# Stepwise edits to an antibody Fv against a Tox-PL domain-containing protein

The target is a bacterial Tox-PL domain-containing protein, possibly just one domain of it.

Target sequence: MFAGSIRSINRRRGTMNCVNCAVATDAMLAGRPASALLGDYARISILEQIFGAKFSQPCDILSVSQALLAAGTGSRAIVFGARSGDIGHVFNAMNQAGVIRFLDGQTGAAAVLDDFVDFRFLRTG

Starting Fv, numbered sequentially along each chain: VH: EVQLVQSGAEVKKPGESLKISCKGSGYNFTKYGIGWVRQMPGKGLEWMGIIYPLNSKIRYSPSFQGQVTISADKSITTAYLQWSSLKASDTAMYYCARYKDRVGSDRYDLWGQGTLVTVSS VL: DIVMTQTPLSSPVTLGQPASISCRSSQSILNDFDTPMLSWLQQRPGQPPRLLIYEASTRASGVPDRFSGSGAGTDFTLKISRVEAEDVGVYYCMQNVGFTATFGGGTKVEIK

The predicted pose of the binder on its target:
């Protein structure tokens, strides 16, 4: 479990705690040792370097699901969800045998998707 | 047609209350924020604050915090700007603007026609 | 608050000649996706503001290509390659990198 409070350590507004949790959760989903403290990431864009992928253009959650279904079982993504007028949130998605699971490494539970107006995602595997 | 339609011009006296409106139509009202902007006669634009009708989150400029109240009614796709006690210095044109909140690709893409508020003794 | 400083205050321009407007922010306005959250608005006389440019350099729908925006760091520029009579008005830069926004003081473009 990688739950913790959201903290801002970046002058550009804080998603850093959920970014660290998402990296740790992805490592766990890939069968690697997880650490919520893999690094002190200043910006979400650093994830593109870490995973060698680009965030999608803004999309709905169905687009995330469709991408992972097309990519097949075991495919993974980090998802950024925008909240109206508030700090956004980063969580994980995985194709588990044709079922798309959304996981919130900060709470340790299934991601709650109701608060978000739109998304971007980044393939991690 | 996609538009923001504001309530009509107001002539008020100091100390009176006022609530002006901004009705959005032709689009999904809760997918966007509504910002308020003041333009005093002959002056530039001043950002006052924003409401996000989806979750009722409100952000104010520090200069306007406590000076006005921003609100919205999703059921009639309308945002409001309200004063409890007007001052002569509140005389200005007030604009509402739609805020496209697109995950780091945000902008004010649509503007209302403005509401002129005149406060004089 | 992030202060936006515009220069010049007034830009009288001969019809058909270029105009250039500068805007400086008091601090970085890059968001978490490294996108500069800088917009340019046009306000024609007696009209509400109109979005011209967002993300420093992206033209809004329906905006002629004689309008272009550029910038790096804290320094941004709006250019009008050939000023037309309909371009008369006041131009504002605006930042919205966080949860609030601030405007520059405005630049009046007029035909001399």
């Amino acid at each position: 479990m990688f739950a913790g409070s959201i903290r801002s350590i970046n002058r550009r507004r804080g998603t850093m705690n959920c970014v660290n949790c998402a990296v740790a959760t992805d490592a766990m989903l890939a069968g690697r040792p997880a650490s919520a403290l893999l690094g002190d990431y200043a910006r979400i864009s650093i994830l593109e370097q870490i995973f060698g992928a680009k965030f999608s253009q803004p999309c709905d959650i169905l687009s995330v699901s469709q991408a992972l279904l097309a990519a097949g079982t075991g495919s993974r993504a980090i998802v950024f969800g925008a909240r109206s007028g508030d700090i956004g949130h980063v969580f994980n998605a995985m194709n588990q045998a044709g079922v798309i699971r959304f996981l919130d490494g900060q709470t340790g539970a299934a991601a709650v998707l109701d608060d978000f107006v739109d998304f971007r995602f980044l393939r991690t595997g | 047609e996609v538009q923001l339609v504001q309530s009509g011009a107001e002539v008020k006296k100091p100390g009176e209350s006022l609530k002006i409106s901004c009705k959005g139509s032709g689009y999904n009202f809760t997918k966007y924020g509504i910002g308020w902007v003041r333009q005093m006669p002959g002056k530039g634009l001043e950002w006052m604050g924003i409401i996000y009708p989806l979750n009722s989150k409100i952000r104010y400029s520090p200069s306007f915090q406590g000076q006005v109240t921003i609100s919205a009614d999703k059921s009639i796709t309308t945002a409001y700007l309200q004063w409890s006690s007007l001052k002569a210095s509140d005389t200005a044109m007030y604009y509402c603007a739609r805020y496209k909140d697109r995950v780091g690709s945000d902008r004010y893409d649509l503007w209302g026609q403005g509401t002129l508020v005149t406060v004089s003794s | 608050d992030i202060v936006m400083t515009q220069t010049p205050l007034s830009s009288p321009v001969t019809l058909g000649q270029p105009a250039s407007i500068s805007c400086r922010s008091s601090q970085s306005i890059l968001n978490d996706f490294d996108t500069p959250m800088l917009s340019w608005l046009q306000q024609r006389p007696g009209q509400p503001p109109r979005l011209l440019i967002y993300e420093a350099s992206t033209r809004a729908s329906g905006v002629p290509d004689r309008f272009s925006g550029s910038g790096a760091g804290t320094d941004f520029t709006l250019k009008i390659s050939r000023v037309e009579a309909e371009d008369v008005g006041v131009y504002y830069c605006m930042q919205n990198v966080g949860f609030t926004a601030t405007f520059g003081g405005g630049t009046k473009v007029e035909i001399k």

All structures and outcomes here are computed predictions, not laboratory measurements.

## Step 1: VL F33Y

VL F33Y added a hydroxyl to a CDR-L1 ring that lay against target I44, F55, F80 and R120. With the starting design as the baseline, the edit lowered predicted affinity and was dropped.

The variant could not be placed reliably on the target. A plausible reason is that this largely hydrophobic patch offered the hydroxyl no partner to make up for the water it would lose.

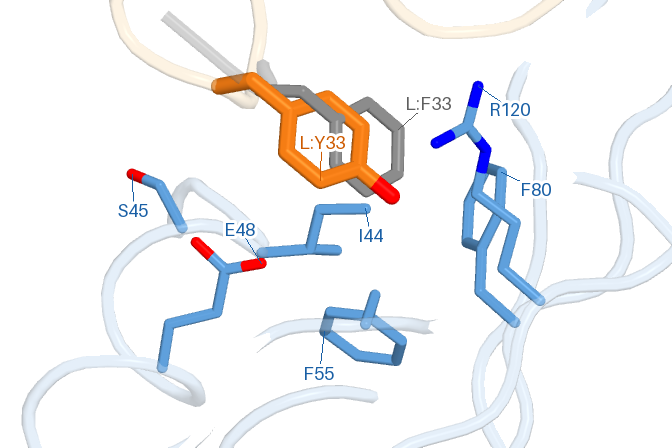
VL F33Y, with the old side chain in gray, the new one in orange, and target residues including I44, F55, F80 and R120 in blue. These views use one predicted model apiece and draw its polar contacts as dashes; the text goes by what most predictions agree on, which may be fewer bonds.

## Step 2: VL N31I

VL N31I replaced a CDR-L1 asparagine that had no consistent contact with the target. For this edit, predicted binding was much lower, and the starting design remained the current lead.

No dependable binding arrangement emerged, and direct contacts do not explain the loss. Asparagine often supports turns by hydrogen bonding to nearby backbone, so a branched, nonpolar replacement may have distorted the loop that presents VL F33.

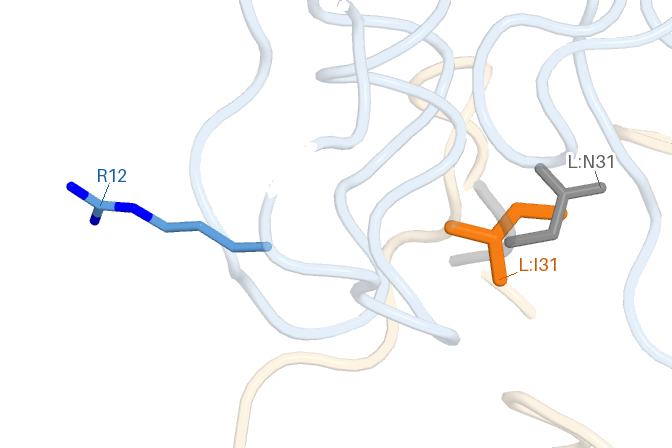
VL N31I, shown with target R12.

## Step 3: VL D32E

VL D32E lengthened an acidic CDR-L1 residue that touched target I44 and shared a backbone-to-backbone hydrogen bond with S45. The variant's modelled interaction kept roughly the strength of the current lead, so aspartate stayed.

Glutamate rested against target Y41, I44 and F80, with backbone bonds to I44 and S45. The extra contact may have been offset by the cost of ordering a more flexible side chain.

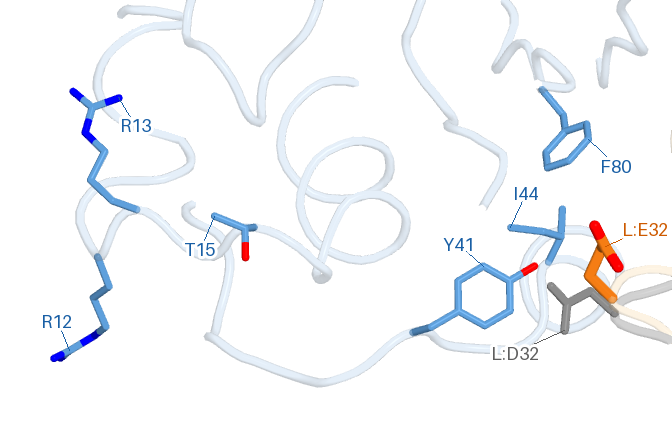
VL D32E among target residues including Y41, I44 and F80.

## Step 4: VH D101I

VH D101I replaced a CDR-H3 aspartate that only grazed target R83, S84, G85 and V117. With the current lead as the baseline, the edit raised predicted affinity and was carried forward.

Isoleucine settled against target S84 and V117. Hydrogen bonds also appeared between VH R102 and the target P58 backbone, the VH V103 backbone and target D118, and VL D32 and target Y41. A nonpolar side chain probably suited the surface near target V117 better than an unpaired charge, and may have helped seat the loop.

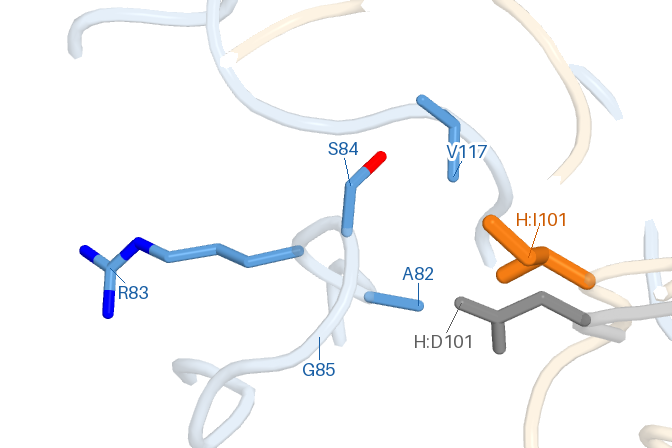
VH D101I beside target A82, R83, S84, G85 and V117.

## Step 5: VL F33D

VL F33D put a short acid in place of the ring contacting target I44, F55, F80 and R120. For this edit, computed binding was far lower, and phenylalanine was retained.

The variant's placement was too uncertain to assign contacts. Aspartate might in principle pair with target R120, but losing the ring and bringing a charge to hydrophobic residues probably cost more. Together with the tyrosine result, this suggested a patch intolerant of added polarity.

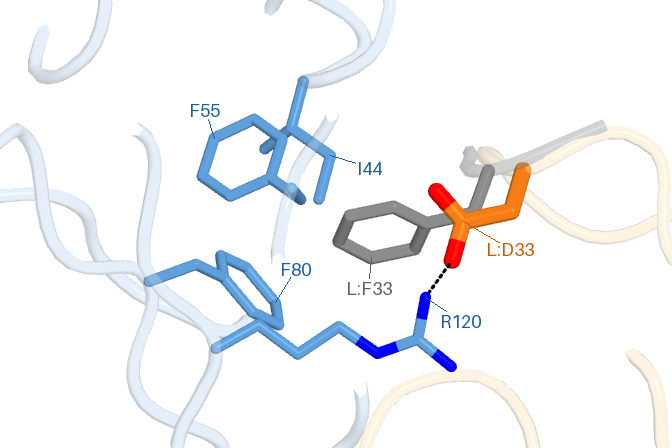
VL F33D with target I44, F55, F80 and R120.

## Step 6: VL D32W

VL D32W introduced a bulky aromatic where aspartate now hydrogen bonded to target Y41 and touched I44. The variant's predicted interaction was about as strong as the current lead's, and the edit was not kept.

Tryptophan lay against target I44, F80 and I87 but lacked the Y41 bond. Trading polar contact for hydrophobic contact apparently came out even.

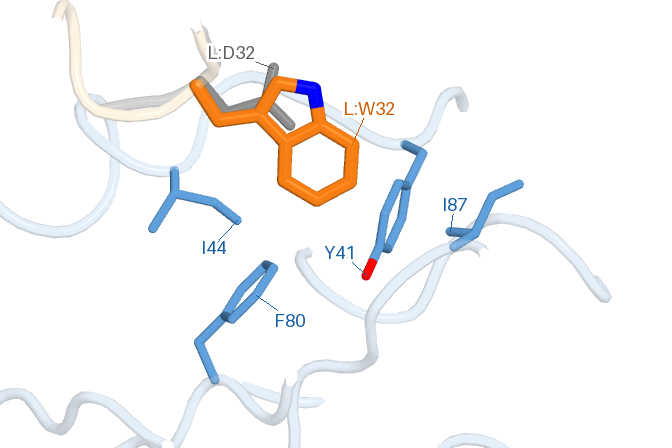
VL D32W with target Y41, I44, F80 and I87.

## Step 7: VL T100L

VL T100L changed a CDR-L3 threonine that made no lasting target contact. It left expected affinity near the current lead's baseline and was set aside.

Leucine did not engage the target either, which probably explains the indifference. VL D34 gained a hydrogen bond to target S45 without evident benefit.

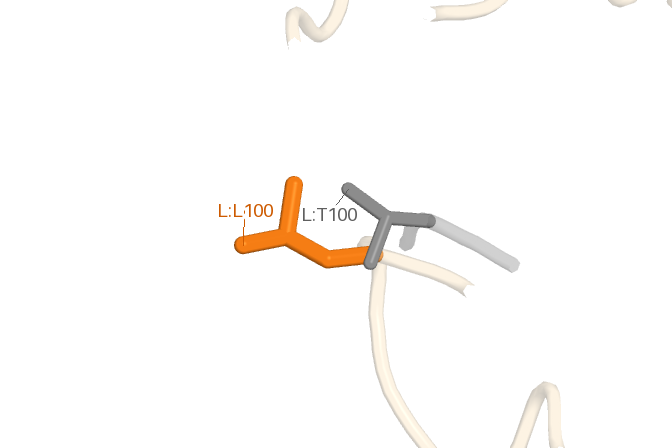
VL T100L, with no target residue close enough to draw.

## Step 8: VH Y52M

VH Y52M removed a CDR-H2 ring that rested on target S84 and G85. For this edit, predicted binding was much lower, so tyrosine stayed.

No trustworthy bound structure was obtained. Glycine leaves the target's backbone accessible, and a flat, rigid ring probably covered that stretch better than flexible methionine could.

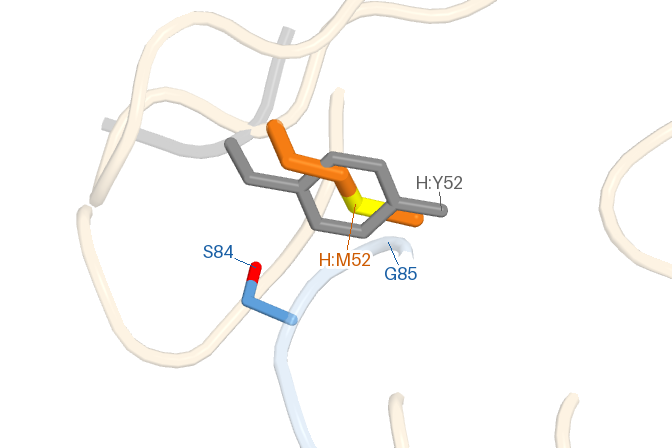
VH Y52M beside target S84 and G85.

## Step 9: VH N55L

VH N55L replaced a CDR-H2 amide that hydrogen bonded to the backbone of target S84. The variant's modelled interaction roughly matched the current lead's, and asparagine was retained.

Leucine touched target D115 instead, while VH L54 came against target S84. The new packing may have compensated for the missing bond.

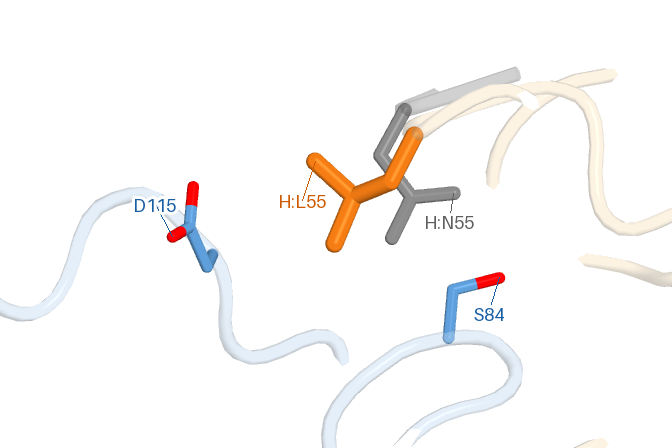
VH N55L with target S84 and D115.

## Step 10: VL D32F

VL D32F put phenylalanine in place of the aspartate that bonded to target Y41 and touched I44. Against the current lead, computed affinity stayed around baseline, and the edit was not adopted.

The ring contacted target A42, I44 and F80. Elsewhere, VH L54, R102 and V103 gained packing with target S84, D118 and G81, respectively. As with tryptophan, additional contact did not translate into a better prediction.

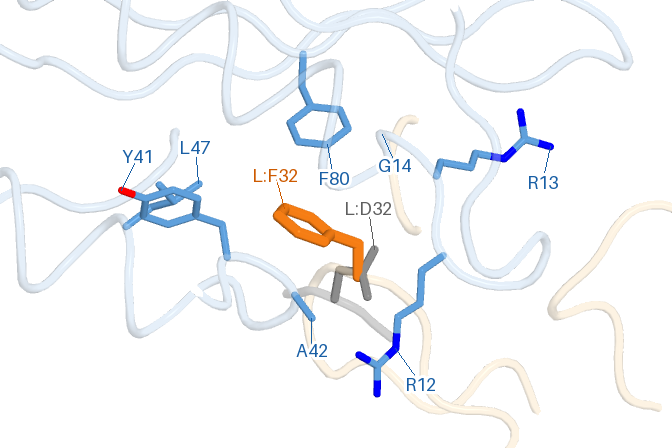
VL D32F among target residues including Y41, A42 and F80.

## Step 11: VL D32V

VL D32V swapped the same aspartate, with its target Y41 bond and I44 contact, for a small branched side chain. For this edit, predicted binding was steady, leaving the current lead unchanged.

Valine touched target I44 and made backbone-to-backbone bonds with I44 and S45, while VL D34 gained a bond to target S45. Backbone bonding needs no particular side chain, which may help explain this position's tolerance.

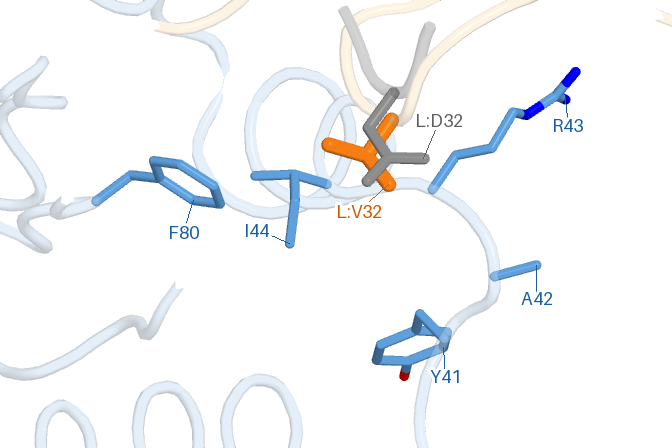
VL D32V with target Y41, A42, R43, I44 and F80.

## Step 12: VH V103T

VH V103T altered a CDR-H3 valine that nestled among target F80, A82, D118, F119 and R120, its backbone bonded to D118 and R120. The variant's predicted interaction kept about the strength of the current lead, and threonine was not taken forward.

Threonine, similar in shape, preserved those contacts and added hydrogen bonds to target D118 and the F119 backbone. However, VH R102 lost its bond to target P58. That loss and the cost of burying a hydroxyl may have cancelled any gain.

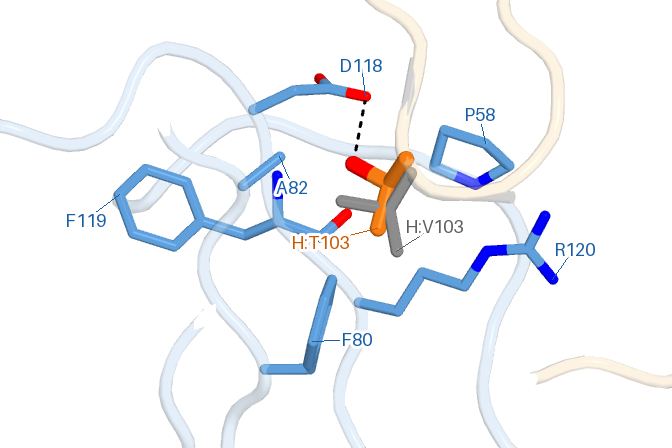
VH V103T with target P58, F80, A82, D118, F119 and R120.

## Step 13: VH L54G

VH L54G removed a CDR-H2 side chain that merely brushed target S84 and V117. Relative to the current lead, expected affinity held near baseline, and leucine stayed.

Glycine made no persistent target contact, suggesting that the leucine had contributed little in this design.

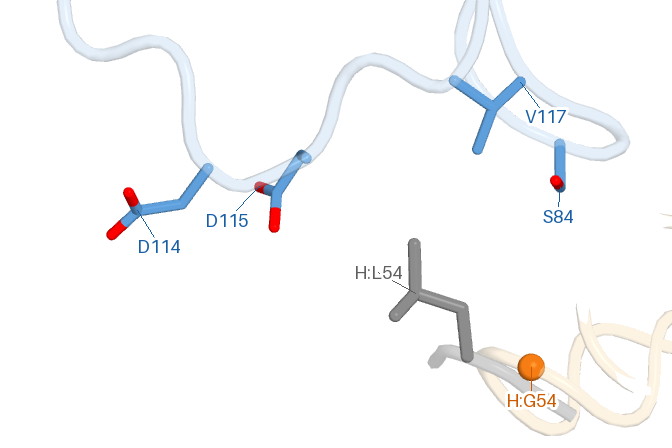
VH L54G with target S84, D114, D115 and V117.

## Step 14: VH V103A

VH V103A trimmed the valine lying against target F80, A82, D118, F119 and R120. For this edit, predicted binding was higher, and the variant became the current lead.

Alanine gave up packing with target A82 and R120, but still touched F80, D118 and F119 and kept its backbone bonds to D118 and R120. VH L54 came against target S84, while VL D34 and the VL D32 backbone gained bonds to target S45. Valine and threonine both branch close to the backbone, so removing that bulk may have let the Fv sit more comfortably against the target strand.

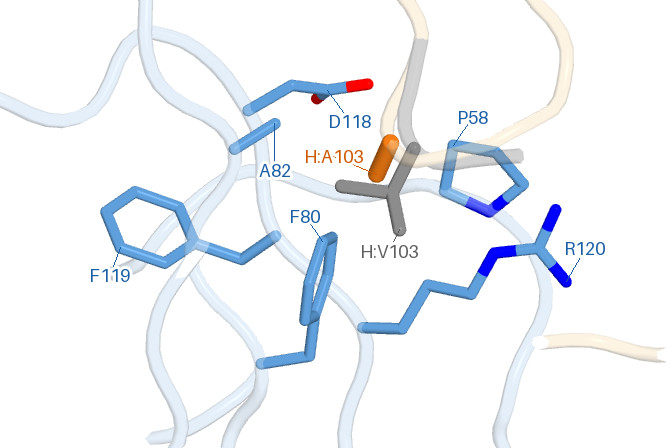
VH V103A with target P58, F80, A82, D118, F119 and R120.

## Step 15: VL D32V

VL D32V was tried again on the updated lead, where aspartate touched target Y41 and I44, hydrogen bonded to Y41, and held S45 through its backbone. The variant's modelled interaction was about as strong as the current lead's, so aspartate remained.

Valine lost target Y41 but again contacted I44 and formed backbone bonds with I44 and S45. This supported the inference that backbone placement mattered more here than side-chain identity.

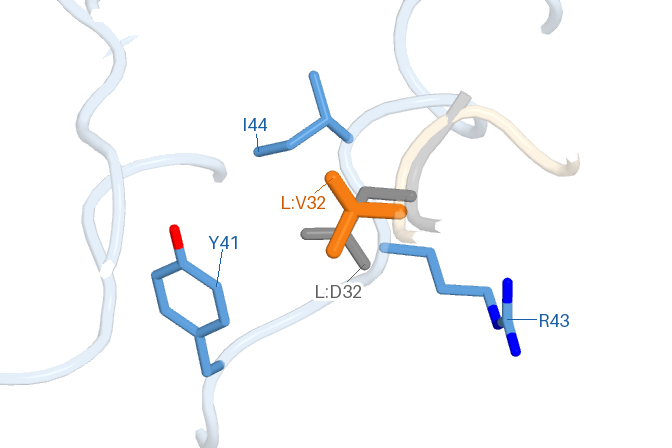
VL D32V with target Y41, R43 and I44.

## The best design

The best design carried VH D101I + VH V103A. It was predicted to bind far better than the start, with moderate confidence in the modelled interface.

Final Fv: VH: EVQLVQSGAEVKKPGESLKISCKGSGYNFTKYGIGWVRQMPGKGLEWMGIIYPLNSKIRYSPSFQGQVTISADKSITTAYLQWSSLKASDTAMYYCARYKIRAGSDRYDLWGQGTLVTVSS VL: DIVMTQTPLSSPVTLGQPASISCRSSQSILNDFDTPMLSWLQQRPGQPPRLLIYEASTRASGVPDRFSGSGAGTDFTLKISRVEAEDVGVYYCMQNVGFTATFGGGTKVEIK

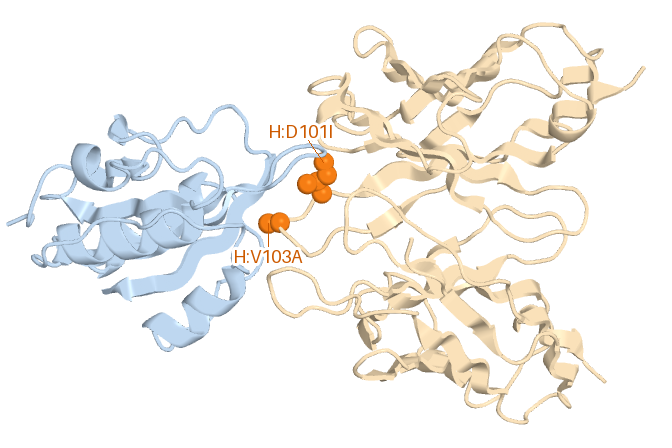
The whole final complex, with the target in pale blue, the Fv in pale orange, and the side chains changed by VH D101I + VH V103A as orange spheres.

## What this target wants from a binder

The predictions favor aromatic rings at two sites: VL F33 against target I44, F55, F80 and R120, and VH Y52 over target S84 and G85. In CDR-H3, they favor hydrophobic VH I101 beside target V117 and small VH A103, whose backbone bonds to target D118 and R120.

Around these, the final model paired VH K57, VH R102 and VL D34 in salt bridges with target D86, D118 and R43, respectively, and laid VL F99 over target G85, D86 and I87. These binder positions were never varied, so their preferences are untested.

VL D32 tolerated acidic, aromatic and small branched replacements without predicted gain, and the edits at VH L54, VH N55 and VL T100 were likewise neutral. The predictions argue against adding polarity at VL F33 or replacing the VH Y52 ring with a flexible chain. They also favor keeping VL N31, which looked idle at the start but whose backbone bonded to target R43 in the final model.